# Minibinder design against an Arthrobacter alpinus S9 peptidase

The target is a peptidase S9 prolyl oligopeptidase catalytic domain-containing protein from Arthrobacter alpinus, possibly just one domain of it. The site spans a short strand, nearby loops and the flanking helices.

Target sequence: MAVLPLPVPLFVAQGETDTLVIPAVQDKYVAARCAAGQKLMYKKYAGKDHLGVVTEGSPLLVDLIDWSKVRIAGAAAESNCSELP

Starting minibinder, 94 residues: HNPRILYRETRIIKVGDDEYEIPGEIYVELAEDGEHVLIILRISLRNLSSGKYKSVDFGFAIQIPRSEETLEKLKEIMIRRYRQIAKEIIKRLQ

The structures and binding effects described here come from computation, not measurement. Each mutant carries replacements in the binder and is compared with the baseline, the best design up to that point.

Mutant 1 is I40M+L74I. Strand residue I40 grazes target L6, and helix residue L74 rests on target L51. In the presence of this pair, predicted binding appears essentially unaffected, so the baseline stays. M40 packs against L6, while I74 only skims target L51 and V54. Small gains and losses may cancel.

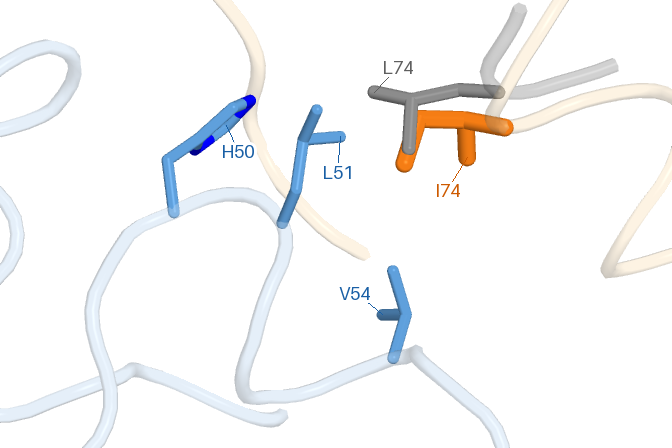
L74I near target H50, L51 and V54, with the old side chain gray, the new one orange and target residues blue. The close-ups each come from a single predicted structure, whose polar contacts are dashed; the text goes by what most predictions agree on, which may be fewer bonds.

Mutant 2 is G59L+F60L, in the binder's fourth strand. G59 forms backbone hydrogen bonds with target P9 and F11, and F60 packs on target F11, L60 and L64. What follows for modelled binding is impairment, and the pair is dropped. The pose shifts, those hydrogen bonds disappear, and both leucines make only glancing contact. Disrupted strand pairing is the likely cause, though neither replacement can be blamed alone.

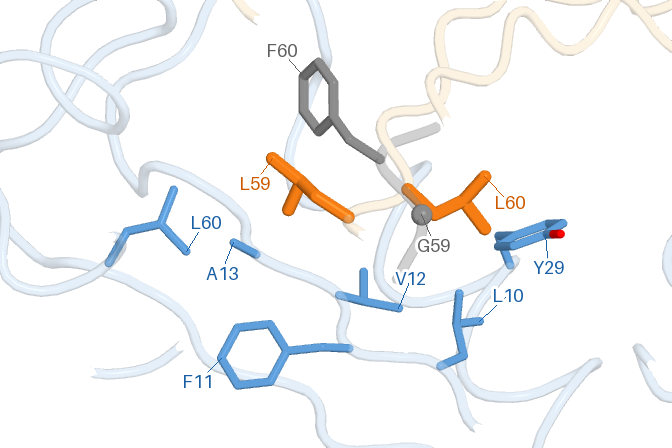
G59L+F60L near target F11, V12, A13 and L60, with the old binder laid onto the new pose.

Mutant 3 is Q63M, farther along that strand, where glutamine touches target V21. Prediction places it above the baseline, and it is carried forward. M63 keeps V21 and reaches target Q26 and Y29, while binder A61 gains a backbone hydrogen bond with target A13. A flexible, nonpolar side chain probably suits this partly hydrophobic recess better than an amide.

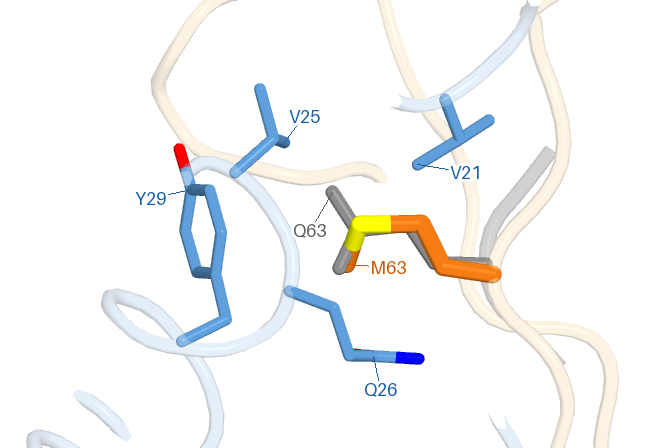
Q63M beside target V21, V25, Q26 and Y29.

Mutant 4 is F60V+I62V. F60 sits against target F11, L60 and L64, and its strand neighbor I62 against target V54. With these replacements, computed binding appears diminished, and neither is kept. V60 retains only L64, and V62 scarcely reaches V54. The shorter side chains presumably leave hydrophobic space unfilled.

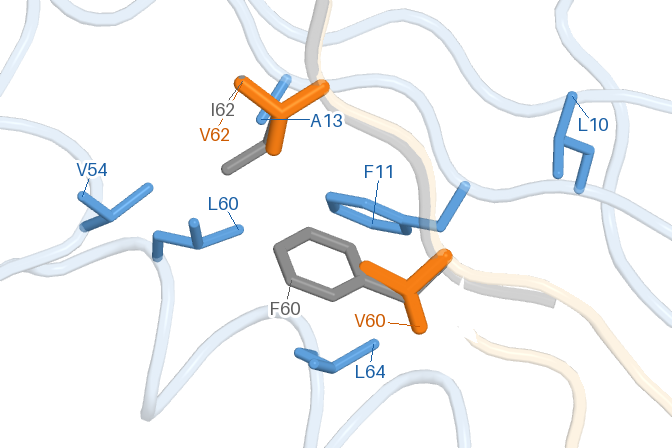
F60V+I62V among target F11, A13, V54, L60 and L64.

Mutant 5 is E32P+T70E. Loop residue E32 contacts target M1, and helix residue T70 brushes target H50. The predicted result is a large enhancement, and both join the baseline. P32 packs on target M1, V3 and Y29, and E70 hydrogen-bonds to H50. Proline may stiffen the loop while offering a nonpolar face, and glutamate has more reach than threonine. Their separate shares are unknown.

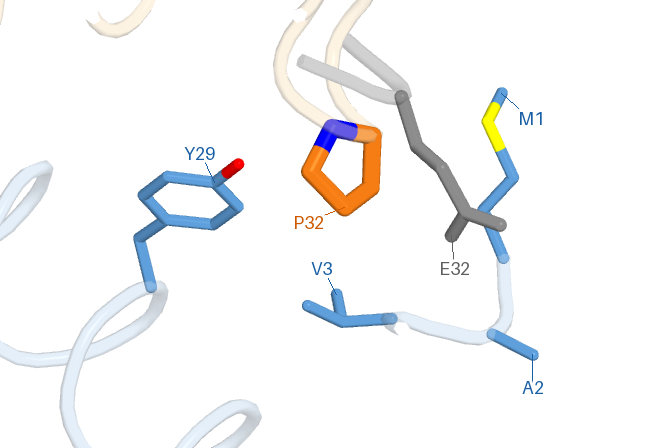
E32P beside target M1, A2, V3 and Y29.

Mutant 6 is M63Q+R92E. M63 lies on target V21, Q26 and Y29, and R92, at the end of the binder helix, on target I72. The calculation puts this mutant below the baseline, which stands. Q63 hydrogen-bonds to Q26 but loses Y29, while E92 trades I72 for a salt bridge with target K69. In line with mutant 3, the new polar contacts seem not to repay the lost packing.

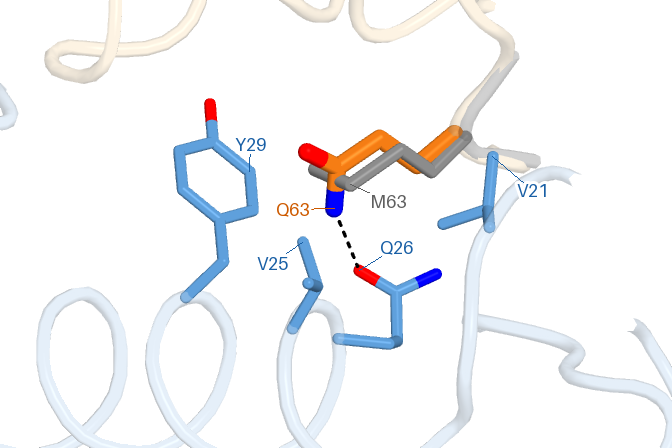
M63Q beside target V21, V25, Q26 and Y29.

Mutant 7 is P32E+G59E. P32 covers target M1, V3 and Y29, and G59 pairs with the target backbone at P9 and F11. Predicted binding appears greatly diminished, and the mutant is discarded. E32 makes only faint contact. E59 preserves the pairing but sets a charge against nonpolar target V8. Both the lost loop packing and that mismatch could contribute.

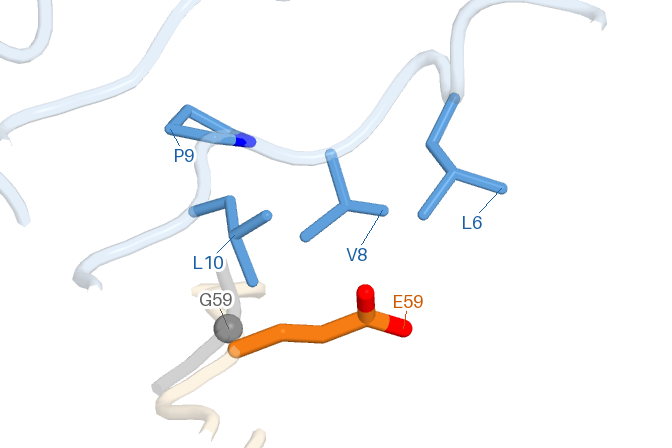
G59E near target L6, V8, P9 and L10.

Mutant 8 is F60D+A61I. F60 occupies the patch formed by target F11, L60 and L64. A61 touches target L10 and pairs with the backbone of target F11 and A13. What follows in the model is severe impairment, so the baseline holds. No reliable bound arrangement emerges, leaving no new contacts to interpret. Burying aspartate in that patch would plausibly be costly, and isoleucine may crowd the paired strands.

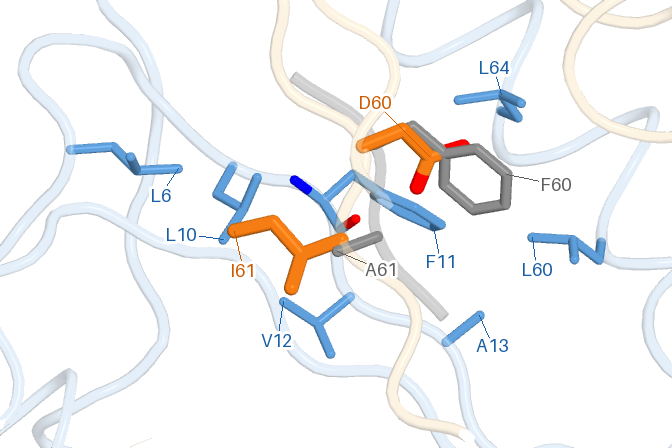
F60D+A61I laid onto the earlier design's pose, near target L10, F11, A13, L60 and L64.

Mutant 9 is D33W+M63V. Loop residue D33 just reaches target V25, and M63 packs on target V21, Q26 and Y29. Prediction ranks the pair far below the baseline, and it is set aside. W33 spreads over target M1, V25, K28 and Y29, and V63 keeps methionine's partners. The contacts do not explain the loss.

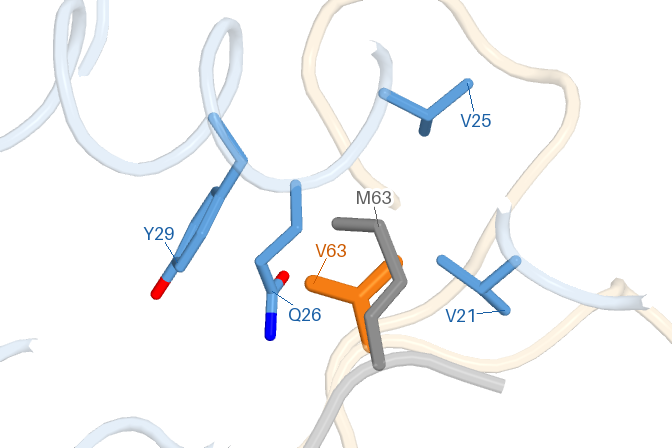
M63V beside target V21, V25, Q26 and Y29.

Mutant 10 is R42F, in the binder's third strand, where arginine leans on target V8. With this replacement, expected binding appears diminished, and arginine stays. F42 also packs on V8, but binder I40 loses target L6. The rigid ring finds no new partner and may disturb nearby packing.

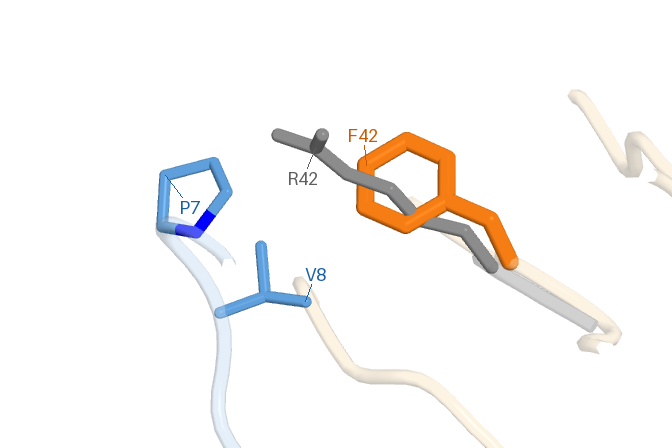
R42F next to target P7 and V8.

Mutant 11 is L38K+I89R. Strand residue L38 packs on target Y29, and helix residue I89 on target I72. The computed consequence is a large impairment, and both are rejected. K38 hydrogen-bonds to target Q26 but leaves Y29 and approaches positively charged target R33. R89 still touches I72. Charge repulsion is a plausible contributor, as is placing arginine on a nonpolar surface.

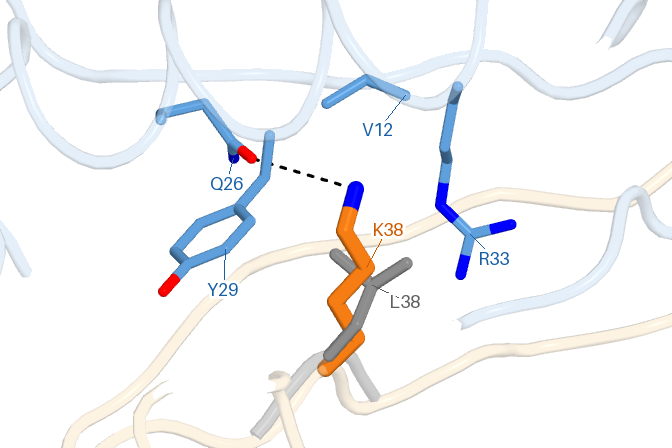
L38K among target V12, Q26, Y29 and R33.

Mutant 12 is K54P+F60L, both in the fourth strand. K54 has no consistent target contact, while F60 touches target F11, L60 and L64. Modelling places this mutant below the baseline, which is retained. P54 also makes no lasting contact, and the leucine at binder position 60 loses F11. It may be too small to span the patch, although proline could also distort the strand.

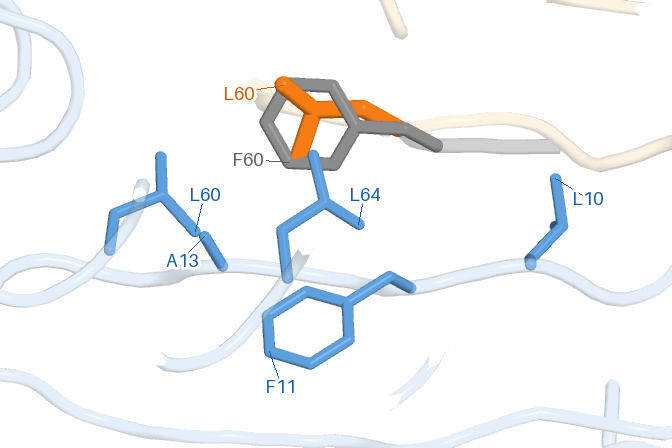
F60L among target L10, F11, A13, L60 and L64.

Mutant 13 is I89M+R92M, at two helix positions that both rest on target I72. Predicted binding appears about the same, and the baseline is unchanged. Both methionines keep I72, and M92 adds packing on target K69. This end of the interface seems to accept other nonpolar side chains without rewarding them.

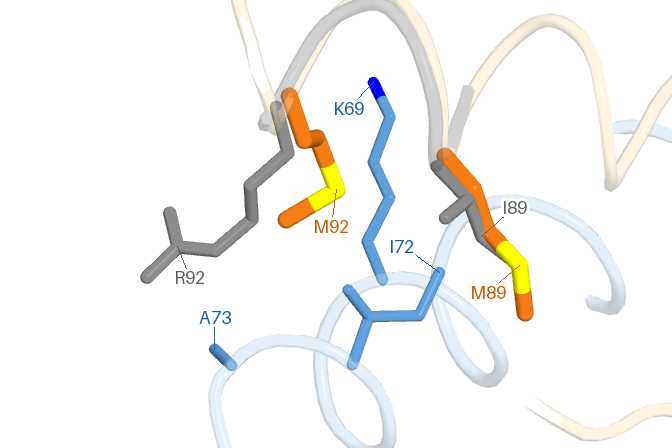
I89M+R92M near target K69, I72 and A73.

Mutant 14 is G59A+R81Y. G59 pairs with target P9 and F11. Helix residue R81 hydrogen-bonds to the backbone of target V54, forms a salt bridge with target E56 and packs on target L61 and L64. What follows for predicted binding is enhancement, and both are adopted. A59 preserves the pairing. Y81 gives up the salt bridge but keeps the other contacts and adds packing on target V54 and L60. Its ring probably suits this leucine-rich surface, though alanine may also help by favoring a strand more than glycine does.

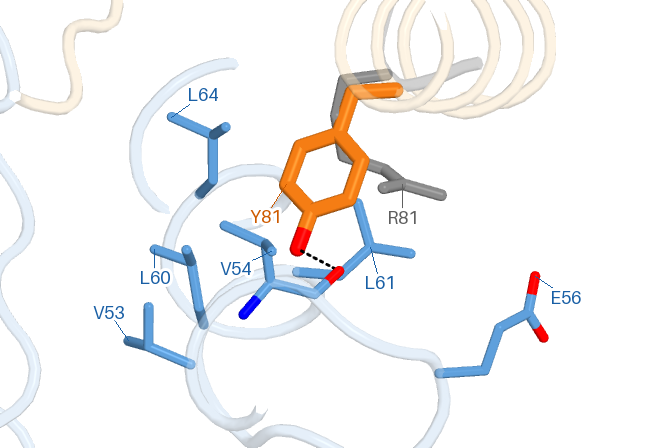
R81Y among target V54, E56, L60, L61 and L64.

Mutant 15 is A31L+L74F. Loop residue A31 has no persistent target contact, and L74 packs on target V54. The calculation sets the pair above the baseline, and it is carried forward. L31 reaches target Y29, while F74 keeps V54 and adds target H50. Each larger side chain meets a target ring, so either may supply the gain.

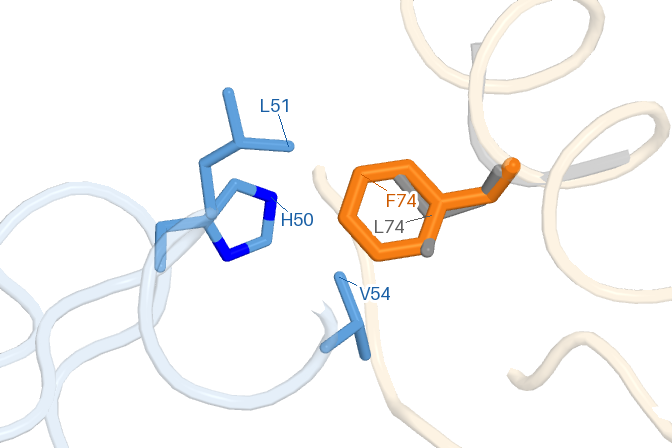
L74F beside target H50, L51 and V54.

Mutant 16 is A61I+I89W. A61 forms backbone hydrogen bonds with target F11 and A13, and I89 touches target I72. In their presence, the replacements leave modelled binding diminished, and they are dropped. The pose shifts, and I61 loses the pairing and packs on target V21 and Q26 instead. W89 keeps I72 and hydrogen-bonds to target S68, but binder F58 loses target W67 and S68. Added bulk at either position may displace the strand.

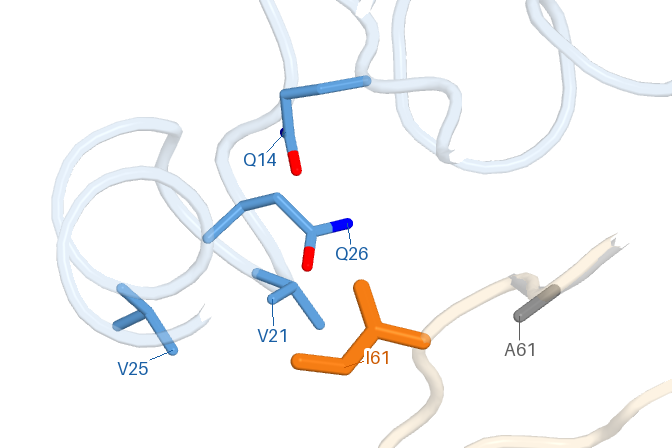
A61I near target Q14, V21, V25 and Q26, with the old binder laid onto the new pose.

Mutant 17 is F58Y, where the strand's phenylalanine lies against target W67, S68, R71 and I72. The prediction shows no net effect, so phenylalanine remains. Y58 gains a hydrogen bond to S68 and loses I72. The hydroxyl's benefit is perhaps offset by reduced packing.

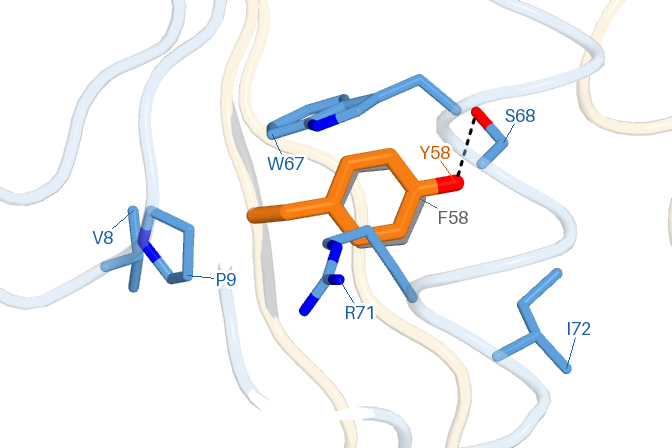
F58Y among target W67, S68, R71 and I72.

Mutant 18 is D33P+A61V. D33 now packs on target Y29 and hydrogen-bonds to it, including through the backbone, while A61 pairs with target F11 and A13. Prediction places this mutant far below the baseline, and it is not kept. P33 makes no steady contact, and binder P32 loses target V3 and Y29. V61 packs on target L10 and V12 but loses the bond to A13. Both the loop and the strand pairing appear compromised.

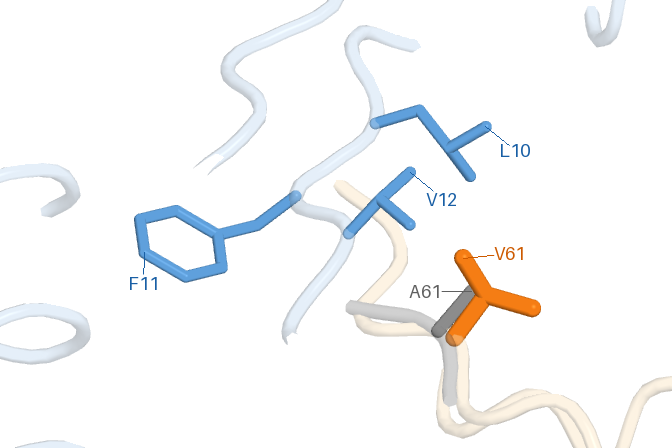
A61V beside target L10, F11 and V12.

The best design overall is mutant 15, which carries A31L+P32-loop changes and strand and helix changes accumulated along the way: in full, A31L+E32P+G59A+Q63M+T70E+L74F+R81Y. It is predicted to bind far better than the start, with a confidently modelled interface.

Final sequence: HNPRILYRETRIIKVGDDEYEIPGEIYVELLPDGEHVLIILRISLRNLSSGKYKSVDFAFAIMIPRSEEELEKFKEIMIRYYRQIAKEIIKRLQ

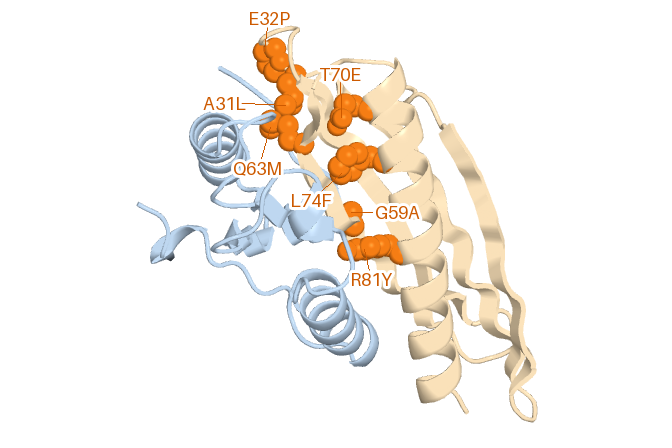
The final complex, with the target pale blue, the binder pale orange and side chains that differ from the start as orange spheres.

The predictions favor a binder strand paired with the target backbone at P9, F11 and A13. Alanine suits binder positions 59 and 61, and every mutant with a larger residue at either fares worse, though always alongside a second replacement. With the same caveat, binder position 60 favors phenylalanine over smaller or charged residues for covering target F11, L60 and L64. Binder position 58 accepts phenylalanine or tyrosine against target W67, S68 and R71.

Around this strand, the predictions favor mostly nonpolar coverage. Methionine at binder position 63, the only gain isolated to a single replacement, meets target V21, Q26 and Y29, and the binder loop of L31, P32 and D33 also gathers on Y29. On the binder helix, the favored set is E70 bonding to target H50, F74 covering target H50 and V54, and Y81 lying over target L60, L61 and L64.

The modelled results argue against charges on hydrophobic patches, lysine near target R33, tryptophan or proline at binder position 33, and phenylalanine at binder position 42. An added hydrogen bond or salt bridge is not expected to help by itself when it costs packing or strand pairing.